Designing a minibinder for a bacterial glyoxalase-like protein

The target is a bacterial glyoxalase-like domain-containing protein, possibly just one domain of it. Its site centres on a helix bearing both hydrophobic and charged side chains, next to an acidic loop.

Target sequence: MRRRVSGAASSVVVMSDEEGASTAPRAVPGVQVVIDCADPHAQAEFWAAALGYEVEDVEPLARRMLEAGYATDADVLERGGVLVWRDAAAARDPGGMRPRLYLQRVPEPKSVKNRVHLDLHVGPERVDAEVSRLEALGAARAGEGRQGPQRWVVMTDPEGNELCVS

Starting binder, 75 residues: GERYKKVPYEGLSPEDKAMQKFLEDVFDMAEEELDKAKAEGKSKTTVNTLQTAKDELKRQLDNIIFNNSYFGLRR

In silico complex, binder last:
Amino acid sequence: MRRRVSGAASSVVVMSDEEGASTAPRAVPGVQVVIDCADPHAQAEFWAAALGYEVEDVEPLARRMLEAGYATDADVLERGGVLVWRDAAAARDPGGMRPRLYLQRVPEPKSVKNRVHLDLHVGPERVDAEVSRLEALGAARAGEGRQGPQRWVVMTDPEGNELCVS
Amino acid sequence: GERYKKVPYEGLSPEDKAMQKFLEDVFDMAEEELDKAKAEGKSKTTVNTLQTAKDELKRQLDNIIFNNSYFGLRR
């Protein structure tokens, strides 16, 4: 097959990141966060709302790739009247400064605590309000911690991925 | 400008030539849609999505030329 258009096209779009150093060999790589999930679109919506990011609008390019035969109906779906990739979504910082999120569908369910998680920093006076806001978006409170004067709340996203609010 | 690549493509394996062609075609599509989106005053989200795609495709094309690298599936 000339290409695995569904996977390749989706992966190509979501691999975007900060360009590396001009003449130096890869001394400072760009960073993107990838979240494996069962429902990349719902997860992209949650994390975009949580972080003040935007869910990427892939419809113009995805439609062109369908018309050209680089994608097929198996690569896409319609969600709320908008064409999206079936197995991936992405969310980006509108200011361009924070790392892009790539949400990718995988067949494996989460079964153990993650060894990596995101910390959402809102400041101590805003933690309780932020926890309530995240619960309304579909997160769940899972615990809390304290170290000296520092306090944080542990939550899970809608698919059980751990995050902290502090 | 000229073609995105500076190295003659005859020096690439058949798999790398096919990937180069795919990336070039999708880059051209992204560029055309980006220009159209700007001209039509589409949202910043739409414009930024297309710009991100175009930048990443360029990065991957550069990797084929300089490192003969492959885009890896993240799983």

All structures and outcomes here come from evaluating computer-built complexes, and none is measured. Each variant is made from, and compared with, the best design so far, called the template.

1. Binder A30 rests on target L61, while binder E33 touches target P60 and forms a salt bridge with R64. Does changing A to G at position 30 and E to D at position 33 improve binding? Result: No, predicted binding is far worse, and no reliable pose emerges. Both replacements favor helices less and may weaken the first helix, though their effects cannot be separated.

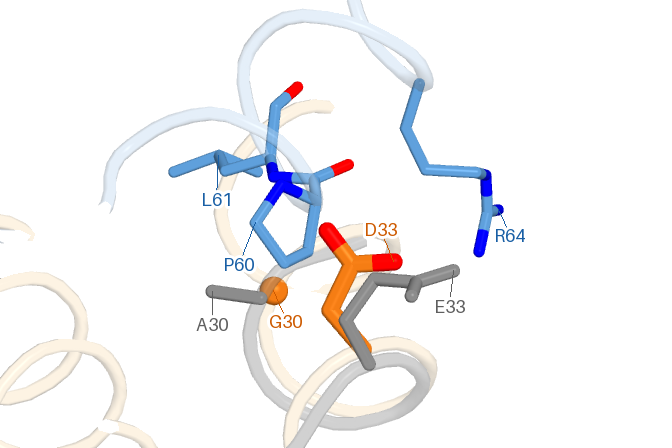
A30G and E33D on the template's pose near target P60, L61 and R64, with old side chains gray, new ones orange and target residues blue. The close-ups each come from a single predicted structure, whose polar contacts are dashed; the discussion ignores those that don't recur across predictions.

2. Binder G72, in the tail, makes no steady target contact. If I order the variant with G to R at position 72, should I expect better or worse binding? Result: Worse; predicted binding drops sharply. The binder cannot be placed with confidence, and the contacts do not explain why.

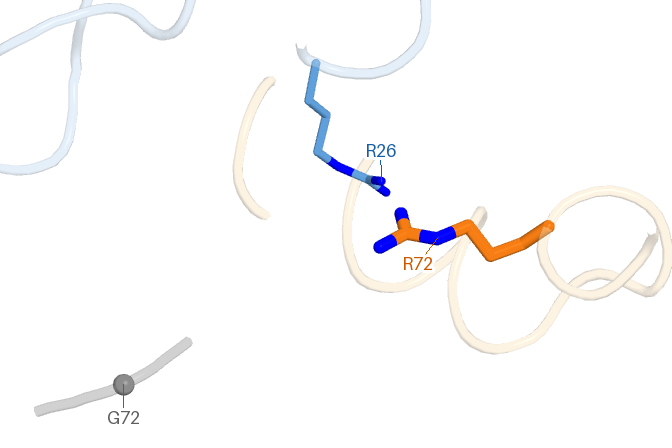
G72R on the template's pose, with target R26.

3. Binder M29, in the first helix, lies against target R64, M65 and Y70. Is M to L at position 29 beneficial, detrimental or neutral? Result: Beneficial in the prediction, and this becomes the template. Leucine keeps those partners, while binder V26 gains target Y70 and binder F22 loses target A8. A less flexible hydrophobic side chain may suit this pose.

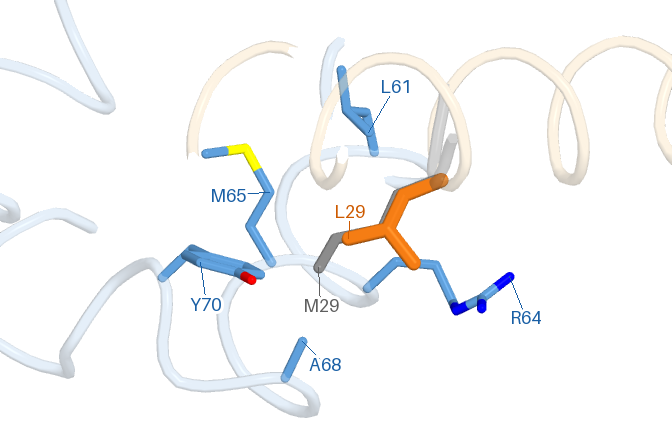
M29L among target L61, R64, M65, A68 and Y70.

4. Binder T45, in the second helix, hydrogen-bonds to target E54, and binder loop residue I64 has no steady partner. How do T to V at position 45 and I to G at position 64 affect recognition? Result: Predicted recognition improves, and both mutations are kept. V45 touches E54 without the hydrogen bond, and G64 has no steady contact. The pose shifts, giving up target V12 and S16 but bringing binder Y70 onto target R100 and binder L73 onto target D75. Glycine may let the tail turn toward the target, but neither mutation is tested alone.

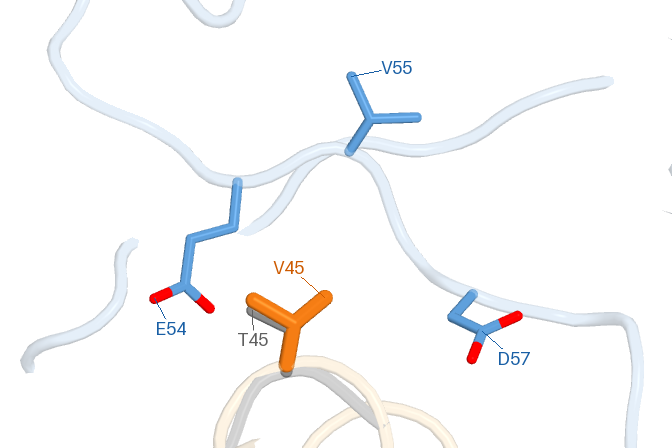
T45V beside target E54, V55 and D57.

5. Binder F22 contacts target M65 and Y70, and binder L50 contacts target P60. Is F to N at position 22 with L to M at position 50 a gain, a loss or neutral? Result: A large predicted loss, with no dependable pose. Removing the ring probably costs hydrophobic packing, although position 50 may also contribute.

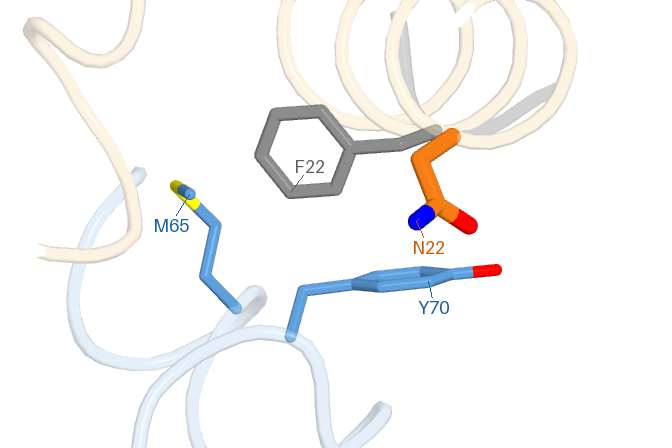
F22N on the template's pose near target M65 and Y70.

6. Binder L29 sits against target R64 and M65. True or false: with L to Q at position 29, the variant binds less tightly than the template. Result: True, it is predicted to bind far less tightly, and its placement is uncertain. A polar amide is probably a poor match for methionine and the hydrocarbon stem of arginine.

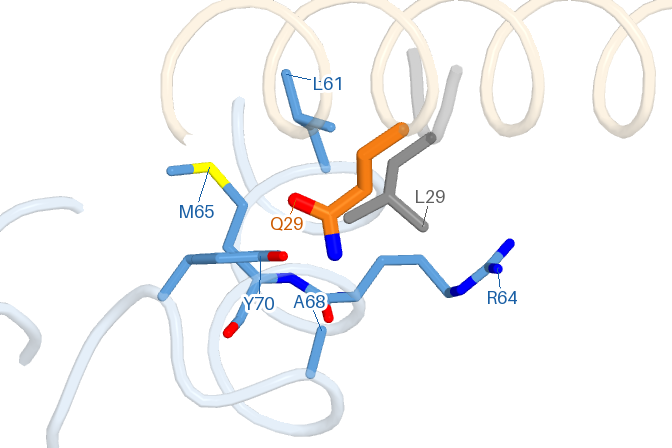
L29Q on the template's pose near target L61, R64, M65 and Y70.

7. Binder G72 now makes a backbone hydrogen bond to target Y102. Does G to R at position 72 improve binding in this template? Result: Yes, predicted binding improves, and this becomes the template. R72 keeps that bond and adds one to target Q104. As the pose shifts, binder R74 forms a salt bridge with target D75, and binder R75 touches target V106 and pairs with E108. The contrast with variant 2 suggests that arginine helps only once the tail lies against the target.

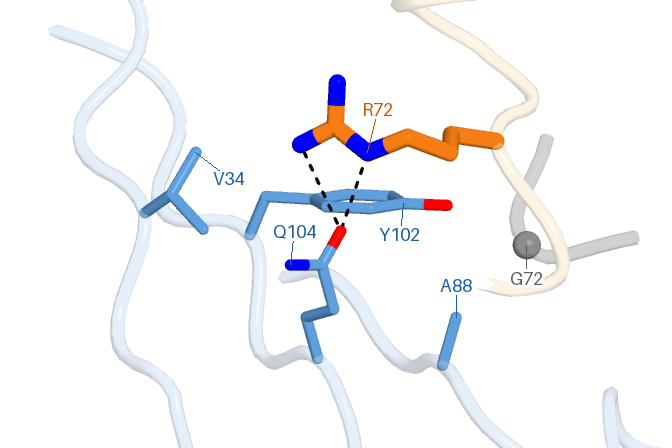
G72R among target V34, A88, Y102 and Q104.

8. Binder L50, in the second helix, leans on target P60. Would a variant with L to W at position 50 bind better or worse? Result: Far worse, by prediction. Tryptophan reaches target P60 and L61, but the pose moves: binder V26 and A30 lose L61, and V26 also loses target M65. The bulky ring seems to crowd out the first helix.

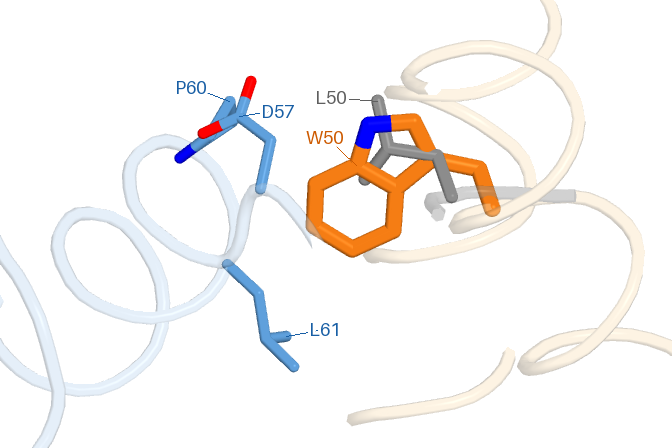
L50W beside target D57, P60 and L61.

9. Binder F22 covers target M65 and Y70. Which label fits F to M at position 22: beneficial, detrimental or neutral? Result: Neutral in the prediction, so the template stays. Methionine keeps only target Y70, but binder V26 also reaches that residue, and binder F71 gains target M65 and Y102. These gains may offset the tail's lost contacts with target D75 and V106.

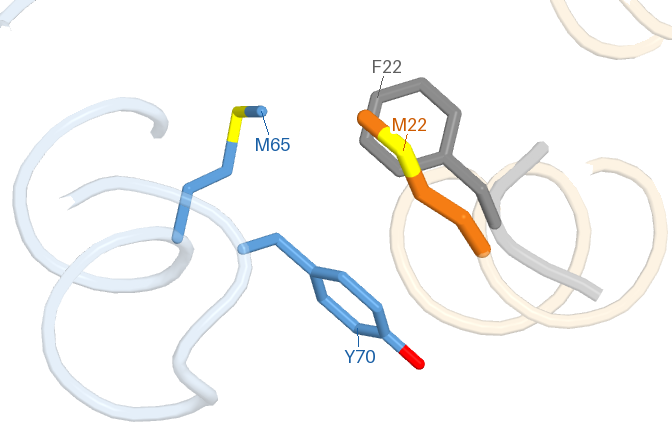
F22M beside target M65 and Y70.

10. Binder E32 forms a salt bridge with target R64. Could you help me understand how E to D at position 32 affects recognition? Result: Predicted recognition looks essentially the same, and the mutation is not kept. The pose shifts, and the backbone of binder S69 bonds to target Q32. The shorter acid still pairs with R64, which is probably what matters.

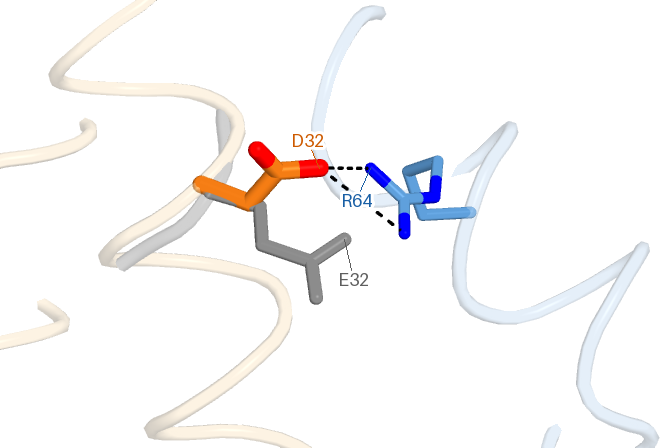
E32D beside target R64.

11. Binder T52 hydrogen-bonds to target R92. Is T to E at position 52 a gain, a loss or neutral for binding? Result: Neutral as computed, leaving the template unchanged. Glutamate lies along R92 and forms a salt bridge, but binder N48 loses its contact there, so the changes may cancel.

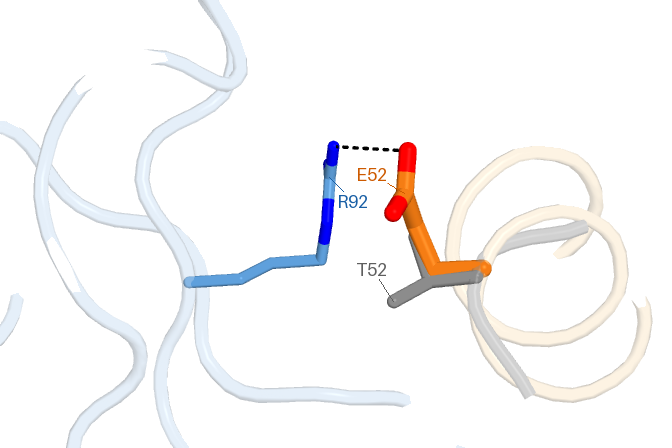
T52E beside target R92.

12. Binder T49 touches target E56 and D57 and bonds to the D57 backbone, while binder R72 bonds to target Y102 and Q104. True or false: T to K at position 49 with R to K at position 72 weakens binding. Result: True, predicted binding is much weaker, with no trustworthy pose. Despite the nearby acids, lysine may be too long to replace threonine, and it may also miss Q104. Either mutation could be responsible.

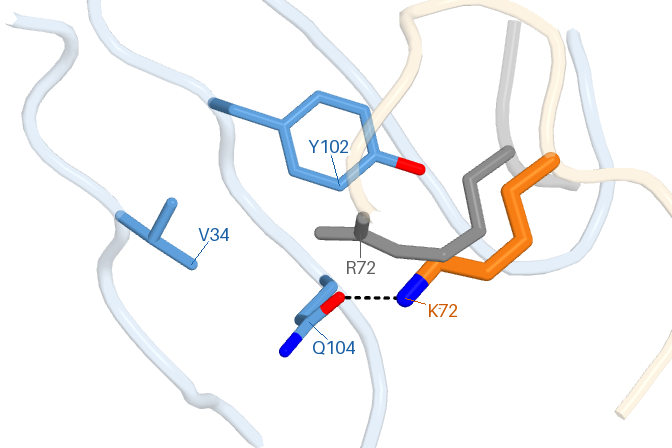
R72K on the template's pose near target V34, Y102 and Q104.

13. Binder R72 bonds to target Y102 and Q104, and binder R74 pairs with target D75. Does R to T at position 72 with R to W at position 74 improve binding? Result: No, predicted binding is worse. In a shifted pose, T72 has no steady partner, while W74 meets target L61, M65 and W85 and bonds through its backbone to R100. Binder Y70 loses target R100, and binder F71 loses target L61. The rearranged tail apparently gives up more than it gains.

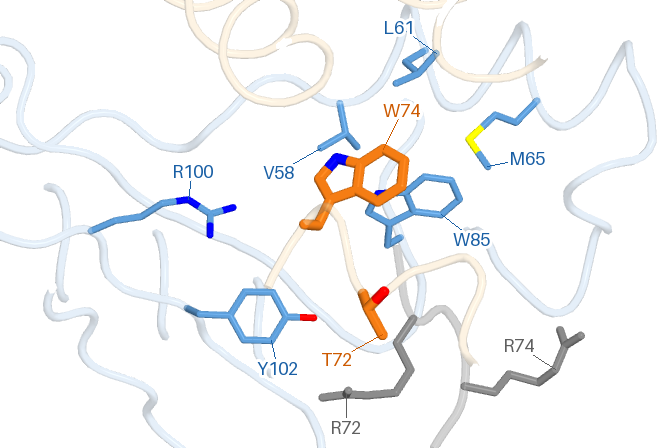
R72T and R74W near target L61, M65, W85, R100 and Y102, with the template laid onto the new pose.

14. Binder L29 contacts target R64 and M65. Before I order L to E at position 29, should I expect better or worse binding? Result: Worse; predicted binding falls steeply. Glutamate forms a salt bridge with R64, but in a different pose and without M65. Charge pairing seems a poor substitute for hydrophobic packing here.

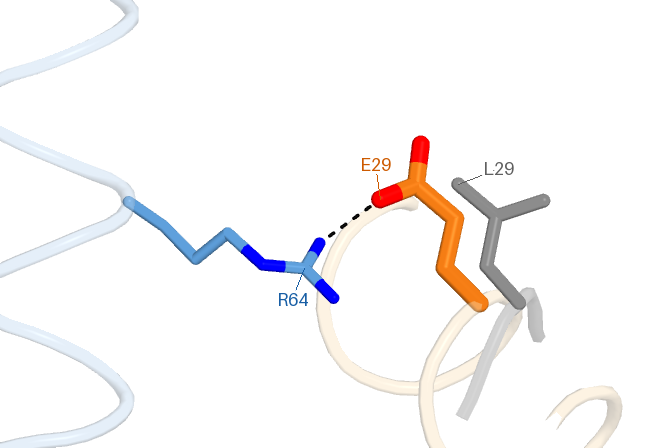
L29E beside target R64, with the template laid onto the new pose.

15. Binder F22 rests on target M65 and Y70. Is F to N at position 22, on its own, beneficial, detrimental or neutral? Result: Detrimental in the prediction. Asparagine keeps Y70 but not M65. The shifted pose adds some contacts but separates binder V26 from target L61, binder E33 from target P60, and loosens binder T46 against target D57. A small polar residue probably covers this patch poorly.

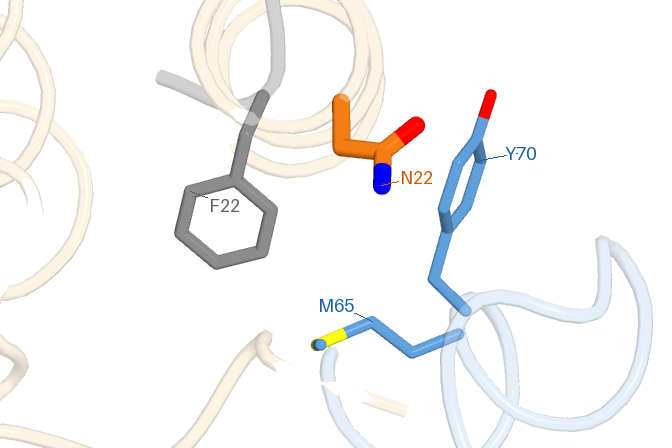
F22N beside target M65 and Y70.

16. Binder L29 touches target R64 and M65. What does the reversal, L to M at position 29, do to recognition? Result: Predicted recognition is about the same, so leucine stays. Methionine keeps both partners and adds target Y70, while binder V26 loses target M65. Leucine's earlier advantage seems to depend on the surrounding design.

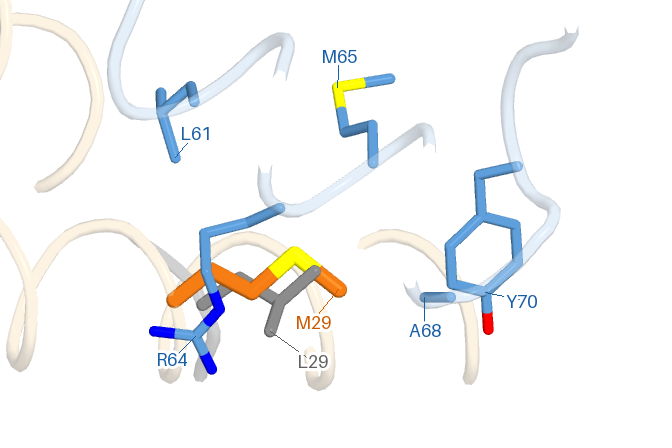
L29M among target L61, R64, M65, A68 and Y70.

17. Binder L29 still lies on target R64 and M65. Would you label L to K at position 29 a gain, a loss or neutral? Result: A large predicted loss, so the template stands. Lysine touches R64 but not M65, and the shifted pose breaks the backbone bond from binder Y70 to target R100. Repulsion from R64 probably compounds the lost packing.

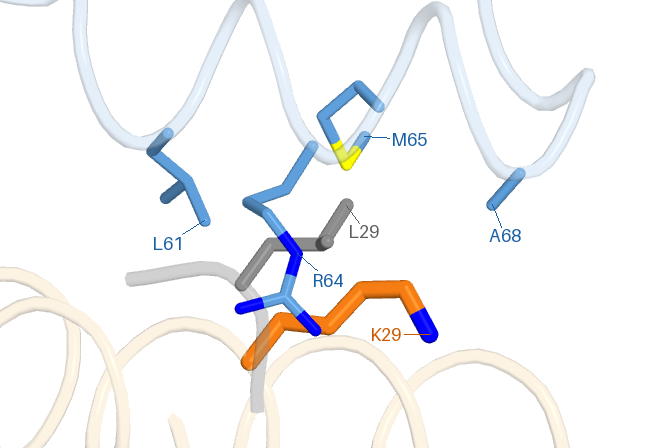
L29K among target L61, R64, M65 and A68.

The best design is variant 7, which is predicted to bind far better than the start and has a confidently modelled interface. It carries M to L at position 29, T to V at position 45, I to G at position 64 and G to R at position 72.

Final sequence: GERYKKVPYEGLSPEDKAMQKFLEDVFDLAEEELDKAKAEGKSKVTVNTLQTAKDELKRQLDNGIFNNSYFRLRR

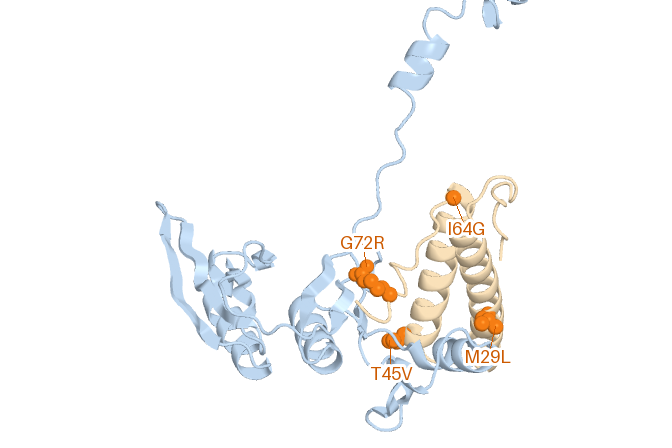
The final complex, with the target pale blue, the binder pale orange and side chains that differ from the start as orange spheres.

The predictions favor a hydrophobic face on the binder's first helix, made of F22, V26, L29 and A30, over target L61, M65 and Y70. Position 29 takes leucine or methionine, and position 22 takes phenylalanine or methionine. Beside them, acids at binder positions 32 and 33 pair with target R64, and either acid serves at 32. On the second helix, binder T46 and T49 hydrogen-bond to target D57, L50 fits against target P60, and threonine or glutamate at 52 engages target R92.

They also favor a tail that lies along the target, as seen once V45 and G64 arrive together. Binder R72 then bonds to target Y102 and Q104, while binder R74 and R75 meet target D75 and E108. The predictions argue against polar or charged residues at 29, asparagine at 22 and tryptophan at 50, and against the binder combinations G30 with D33, K49 with K72, and T72 with W74.